Reading a minibinder interface on a GrpB family protein

The starting design is a helical minibinder of 78 residues that rests mainly on its third helix, against a largely helical face of a GrpB family protein from the DPANN group. Every structure and outcome here is computed, and no affinity measurement backs these predictions.

Target sequence: MINIKKYSFRKYSKVFPKIFTLEKQKLRKIFPKENIEHIGSSSVKGLGGKGIVDIAIAVPKYQIKKSINKLQEIGYNYRTSGGNKERKFLQKIIKYNGIERRIHVQLISKNSNAWNSVIAVRNYLRKNKKITQEYAKLKKEAVKYAKGESTKYREFKESFLEKLEKVALKKYRKIN

Starting binder sequence: SDEELLVQALKALRAMMGVNMTDEEAREMIRSMGGSKKDMVRFLEREFRLMRMAFGELFEGLSENMKRFERNIRKLQQ

The two are predicted to dock like this:
Amino acid sequence: MINIKKYSFRKYSKVFPKIFTLEKQKLRKIFPKENIEHIGSSSVKGLGGKGIVDIAIAVPKYQIKKSINKLQEIGYNYRTSGGNKERKFLQKIIKYNGIERRIHVQLISKNSNAWNSVIAVRNYLRKNKKITQEYAKLKKEAVKYAKGESTKYREFKESFLEKLEKVALKKYRKIN
Amino acid sequence: SDEELLVQALKALRAMMGVNMTDEEAREMIRSMGGSKKDMVRFLEREFRLMRMAFGELFEGLSENMKRFERNIRKLQQ
């Protein structure tokens, strides 16, 4: 059964940071020392996307499996098909103000290129508002013209994000 | 034809991203897209604009594919 809303565009909402802050408080109870960051499109003012709140948690590589178990104990579902050795995906659905919200957690190896990439891309888009605005417009139009064929737009998006990561990492490393 | 112009514009756009599409792959994508010719042109122009804004400083090799994209789009807009 295909969920028609799977291919819809949702505008950025100021509630996304609030949802992140609330979930971070819960995550901090089981990850007291780890970096926990708001990432993805919900972390960039004005961007928009699927309306998913993406959270990155940096853990030592040897603790990834243990960290998956900790997240499952607080209601996250592990997505075995989405990750790699440096990055694991979990998800949870919560209600916020009567509306269901999807939260995606990425467990990422501490000090990895994967970690630096998600932070660098977020920071780049936050800093480059005209690019962010054009990207948001393209996402919205892709839903309208793709007729639910988001997979065909997905090829462009993946290639675009891959190159954007390289640009963002260069600028991130020059600052740091 | 309009379809062939769209096919060549899409191939040029994807080549800027390092993706080499065959004519048939591009034609299949064009045929699966919704909307009018005018809507398709507008969508491709937005992808092109985004790429130019985001990557213009990194791609000395983009100028040939950029010119090819623009030529096909210009003909579609006549």

Residues named below with numbers above 100 belong to the target, and the rest to the binder. The binder's Phe43, Leu50, Ala54 and Phe55 line up along a hydrophobic strip that includes the target's Ile131, Leu138, Tyr145 and Phe160. From the first helix, Arg14 and Met17 reach Phe156, while Arg46 and Arg49 form salt bridges with target glutamates.

What happens when p.Glu47Arg, p.Arg49Thr and p.Glu57Met are made together? Glu47 lies against the target's Leu138 and Phe156, Arg49 pairs with Glu134, and Glu57 has no lasting partner. The result is a predicted loss. The design cannot be placed reliably, so the charge reversal and the removed salt bridge remain only suspects.

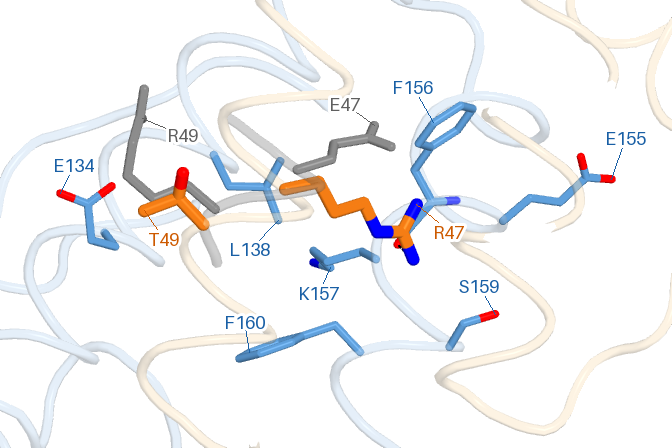
Changes p.Glu47Arg and p.Arg49Thr near target Glu134, Leu138 and Phe156, with old side chains gray, new ones orange and target residues blue. Here and below, any dashes link polar atoms that lie close in one sampled model; the text goes by what most predictions agree on, which may be fewer bonds.

How does p.Ala54Met fare, where a small side chain meets the target's Ile131 and Phe160? It is expected to enhance affinity greatly, and becomes the best design so far. Methionine keeps both contacts and reaches Leu164, probably filling hydrophobic space that alanine leaves empty. The binder's loop residue Val19 also settles against Lys152, Glu155 and Phe156.

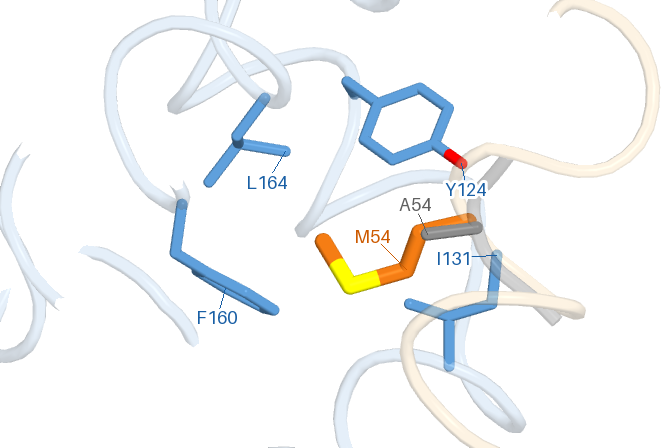
Change p.Ala54Met among target Tyr124, Ile131, Phe160 and Leu164.

What about p.Met17Gln? Met17 nestles among the target's Phe156, Ser159, Phe160 and Lys163, with a backbone hydrogen bond to Ser159. The change is predicted to be highly damaging. Glutamine holds only Lys163, and Val19 loses its contacts too. Although similar in length, a polar amide seems a poor substitute for methionine beside two aromatic rings.

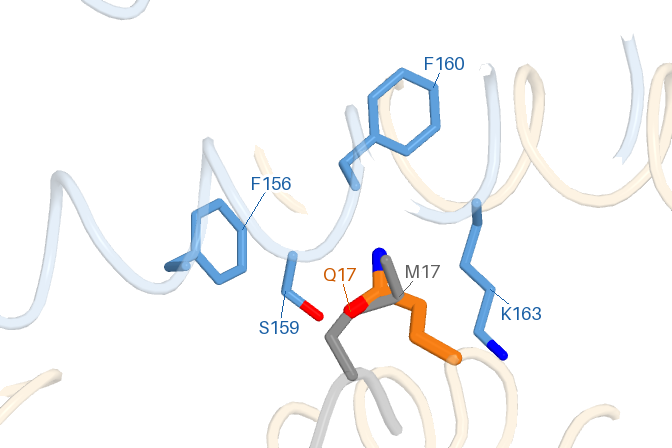
Change p.Met17Gln with target Phe156, Ser159, Phe160 and Lys163.

What follows from p.Arg14Phe, p.Val19Ile and p.Glu57Phe? In the best design so far, Arg14 touches the target's Tyr153 and Phe156, Val19 touches Lys152, Glu155 and Phe156, and Glu57 forms a salt bridge with Lys171. A large loss is predicted. No trustworthy binding arrangement emerges, so the cause cannot be traced to any one change.

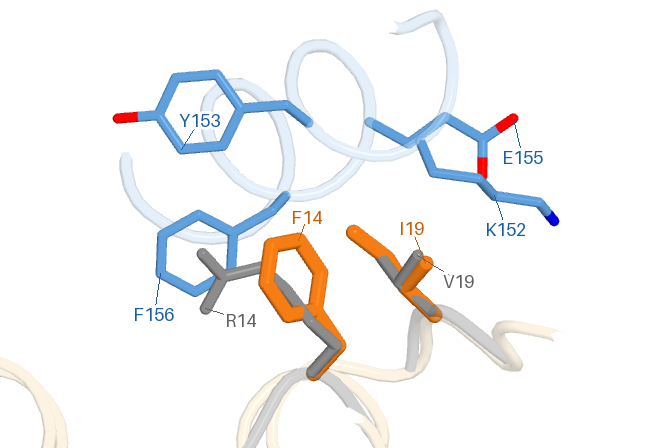
Changes p.Val19Ile and p.Arg14Phe, overlaid on the earlier pose, near target Lys152, Tyr153, Glu155 and Phe156.

Met21, in the same loop as Val19, leans on the target's Lys152; what does p.Met21Glu do? It is expected to reduce affinity. Glutamate finds no steady partner despite its opposite charge, and Val19 slips off Lys152 and Glu155. Nonpolar contact with the lysine's carbon chain may be worth more here than a possible ion pair.

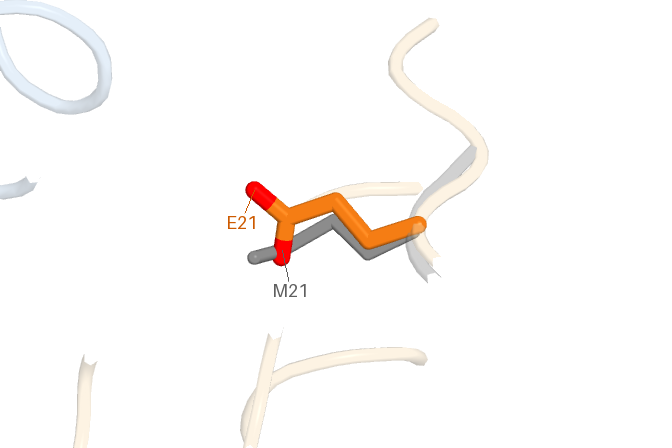
Change p.Met21Glu, with the old binder overlaid on the new pose.

Where do p.Gly34His, p.Phe43Leu and p.Glu47Asp lead? Gly34 grazes the target's Tyr145, Phe43 sits among Leu138, Glu141, Ala142 and Tyr145, and Glu47 meets Leu138 and Phe156. Together they are predicted to be severely damaging. The placement is too uncertain to read, though shortening two interface side chains could plausibly leave gaps.

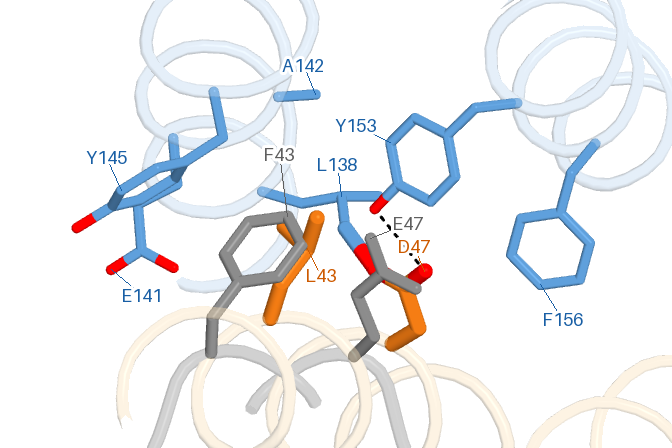
Changes p.Phe43Leu and p.Glu47Asp near target Leu138, Ala142, Tyr145 and Phe156.

How does the interface respond to p.Leu50Ile? Leu50 contacts the target's Glu134, Tyr135, Leu138 and Phe160. This swap of isomers brings a large predicted loss. Isoleucine no longer reaches Tyr135, and Val19 comes away from the target. Branching closer to the backbone probably gives the wrong shape, even with hydrophobicity preserved.

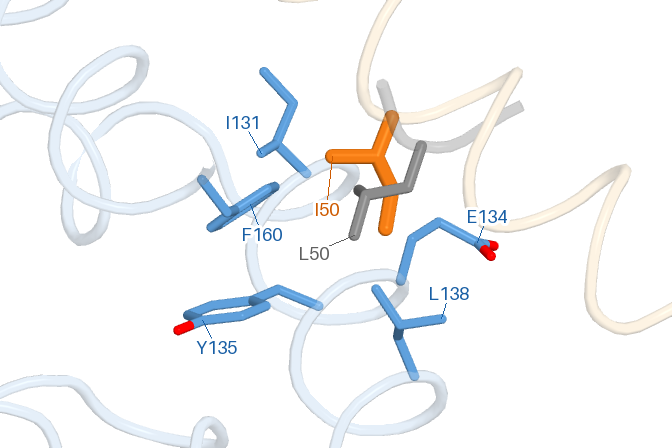
Change p.Leu50Ile among target Ile131, Glu134, Tyr135, Leu138 and Phe160.

What comes of p.Phe55Leu, at a ring that spans the target's Phe160, Lys163, Leu164 and Val167? It is expected to reduce affinity sharply. Leucine retains only Lys163, and the binder's Met17 loses much of its hold. The broad ring likely both covers this patch and steadies the neighboring contacts.

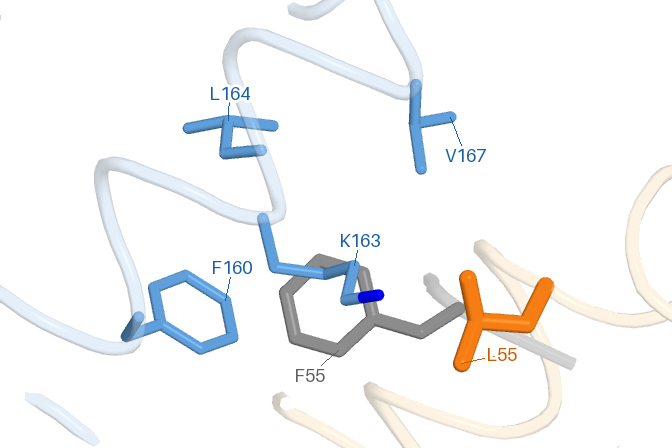
Change p.Phe55Leu with target Phe160, Lys163, Leu164 and Val167.

And if p.Phe55Leu is accompanied by p.Val19Ala and p.Phe43Tyr? Besides the Phe55 patch, this involves Val19 on the target's Lys152, Glu155 and Phe156, and Phe43 on the stretch from Leu138 to Tyr145. The combination gives a predicted loss. The binder shifts: Tyr43 keeps the old contacts and adds Phe156, but Ala19 and Leu55 have no steady ones. The smaller side chains may be responsible, and tyrosine's own effect is unknown.

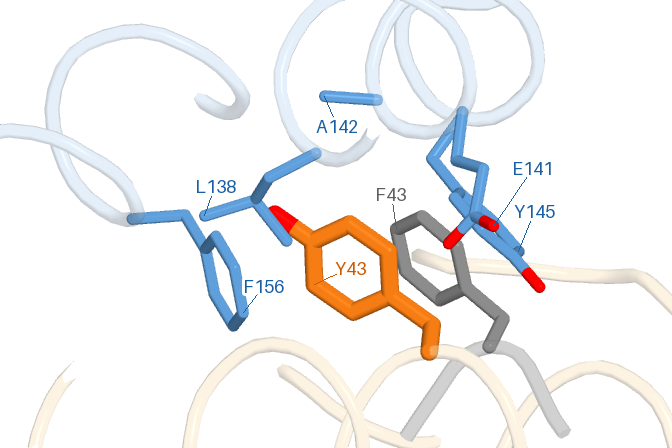
Change p.Phe43Tyr among target Leu138, Glu141, Ala142, Tyr145 and Phe156.

Does p.Met33Ile matter, given that Met33 in the second helix rests on the target's Tyr145? It is predicted to be tolerated, with about the same result, so methionine stays. Isoleucine touches the same ring, suggesting that this contact is undemanding about shape.

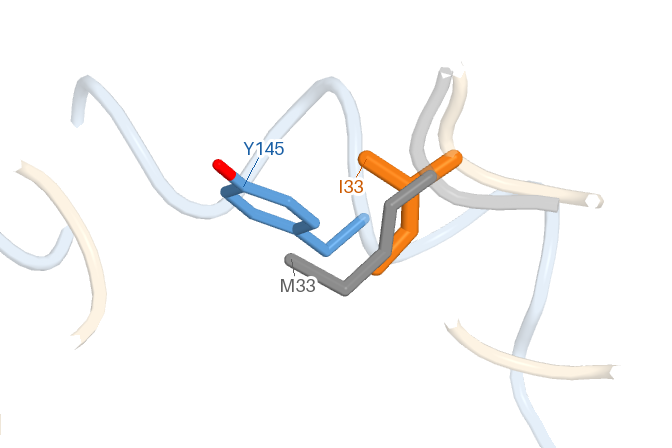
Change p.Met33Ile beside target Tyr145.

What does p.Val19Gln do by itself, at the loop's contact with the target's Lys152, Glu155 and Phe156? Affinity is expected to fall. Glutamine trades those contacts for a hydrogen bond to Ser159, while the binder's Arg14 and Met17 both leave Phe156. The new bond apparently cannot repay the lost nonpolar contact.

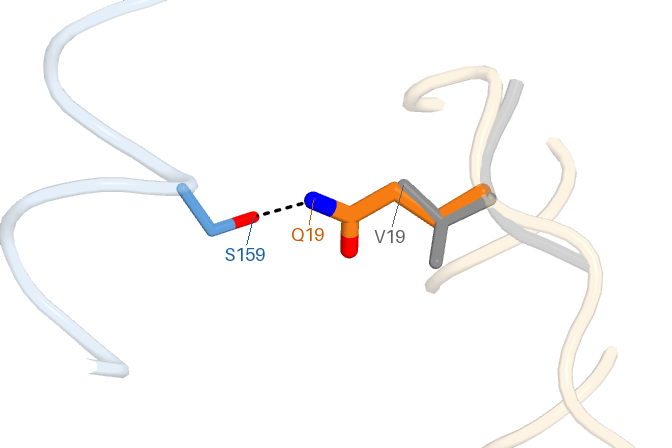
Change p.Val19Gln near target Ser159, with the old binder overlaid on the new pose.

Met40, in the third helix, has no regular contact with the target, so what should be expected of p.Met40Val? The answer is a predicted gain, and this becomes the best design so far, retaining Met54. Valine makes no regular contact either, so the interface does not explain the result. An effect on the binder's own fold is possible.

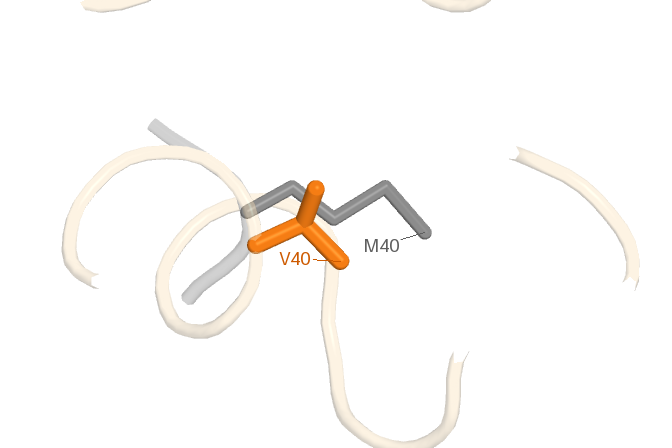
Change p.Met40Val, with no target residue close enough to draw.

How does p.Glu47Met work out, replacing a charged side chain that lies against the target's Leu138 and Phe156? It is expected to reduce affinity. Methionine keeps both contacts and adds Phe160, but Met17 loses Lys163 and its bond to Ser159, and Val19 loses Lys152. A local addition seems to come at the cost of disturbing the first helix and its loop.

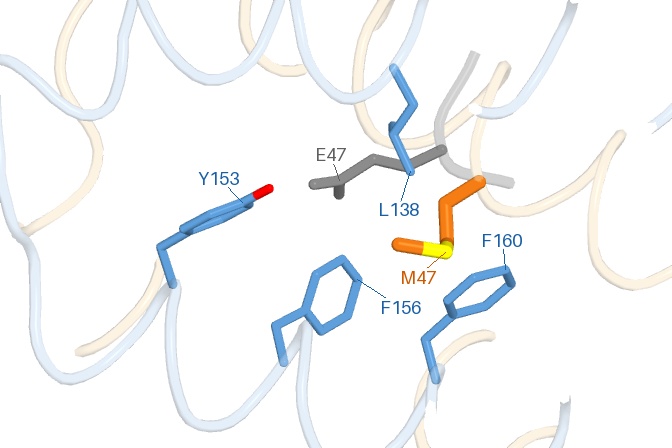
Change p.Glu47Met among target Leu138, Tyr153, Phe156 and Phe160.

What is the effect of p.Met29Thr, where Met29 in the second helix touches the target's Tyr153? The prediction is essentially unchanged, and the change is not carried forward. Threonine has no persistent partner, which suggests that the original contact contributes little.

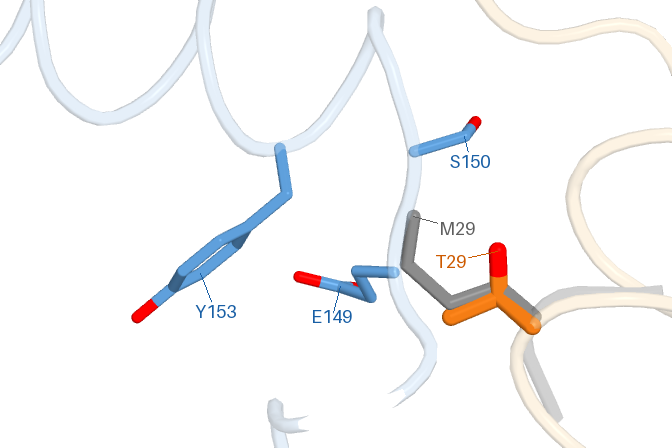
Change p.Met29Thr near target Glu149, Ser150 and Tyr153.

What happens with p.Gly18Asp, p.Ser32Asp and p.Glu70Leu, at three positions lacking steady target contacts? The set is predicted to be advantageous, and all three join Met54 and Val40 in the best design so far. Asp18 forms a salt bridge with the target's Lys163, Asp32 brushes Lys147, and Leu70 has no steady partner. Acidic groups near these lysines may help, but no change is tested alone.

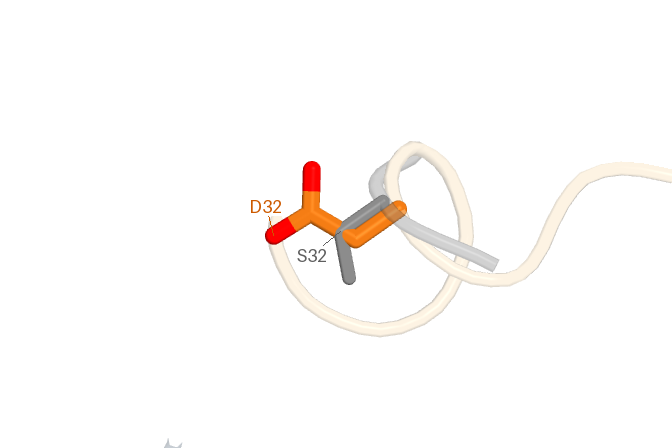
Change p.Ser32Asp, with no target residue close enough to draw.

How does p.Glu47Met behave in this new background, where Glu47 still meets the target's Leu138 and Phe156? This time the predicted loss is large. Methionine again adds Phe160, and Met17 and Val19 again give up those contacts with Ser159, Lys163 and Lys152. The repetition supports the idea that methionine here unsettles its neighbors.

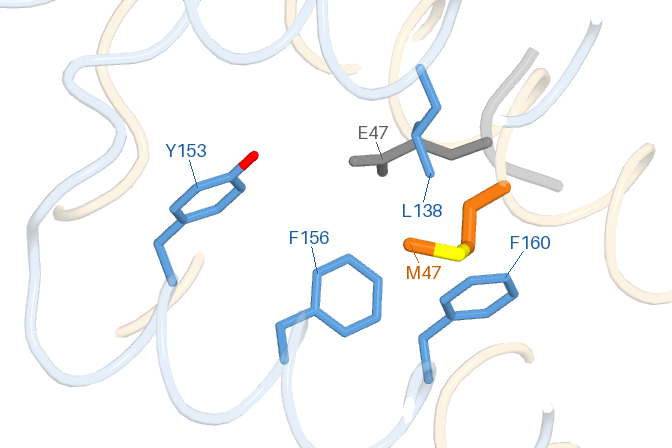
Change p.Glu47Met in the Asp18-containing binder, among target Leu138, Tyr153, Phe156 and Phe160.

What do p.Val19Ile, p.Met33Gln and p.Arg49Ser bring? Val19 touches the target's Lys152, Glu155 and Phe156, Met33 rests on Tyr145, and Arg49 now only skims Glu134. The design is expected to reduce affinity greatly. Ile19 misses Lys152, Gln33 keeps Tyr145, and Ser49 has no steady contact, while Asp39 leaves Tyr145 and Arg46 leaves Leu138. Several small losses may add up, but their shares cannot be separated.

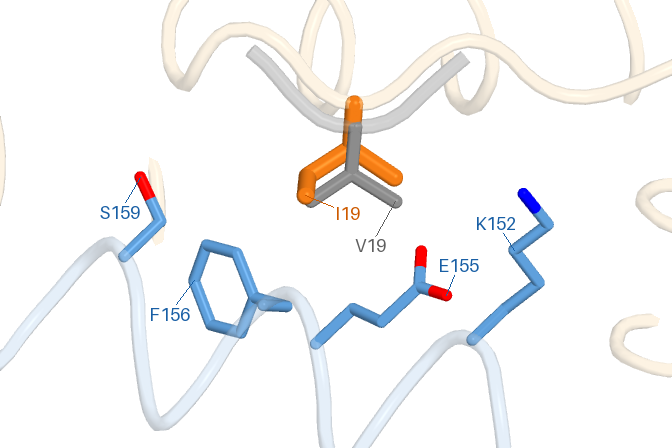
Change p.Val19Ile near target Lys152, Glu155, Phe156 and Ser159.

The best design overall therefore carries p.Gly18Asp, p.Ser32Asp, p.Met40Val, p.Ala54Met and p.Glu70Leu. It has a confidently modelled interface and a large predicted gain over the start.

Final binder sequence: SDEELLVQALKALRAMMDVNMTDEEAREMIRDMGGSKKDVVRFLEREFRLMRMMFGELFEGLSENMKRFLRNIRKLQQ

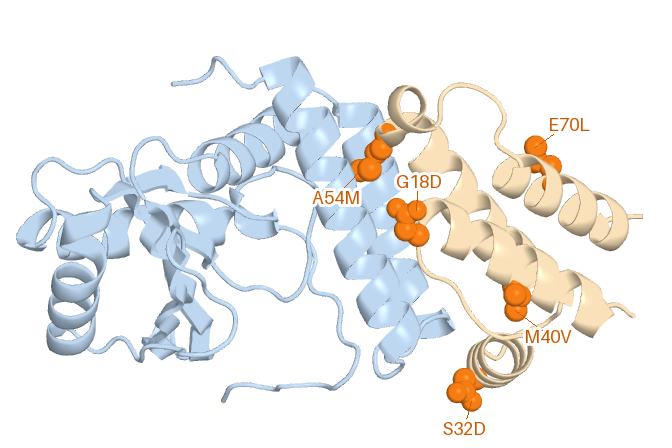
The final complex, with the target pale blue, the binder pale orange and side chains that differ from the start as orange spheres.

For this target, the predictions favor well-shaped hydrophobic side chains around its Phe156 and Phe160. On the binder, that means methionine at 54 to reach Leu164, leucine at 50 to reach Tyr135, phenylalanine at 55, and methionine at 17. In the loop, Val19 and Met21 are favored over the polar replacements tried. Phe43 covers the region from the target's Leu138 to Tyr145, though it is never changed alone.

At the edges, the preferred design pairs the binder's Arg46 with the target's Glu134 and Glu141, and Asp18 with Lys163, although neither pairing is tested separately. It also keeps Glu47 and, for reasons the contacts do not show, Val40. Positions 29 and 33 appear more forgiving. The predictions argue against isoleucine at 50, a smaller side chain at 55, methionine at 47, and any new contact that comes at the expense of Met17 and its adjoining loop.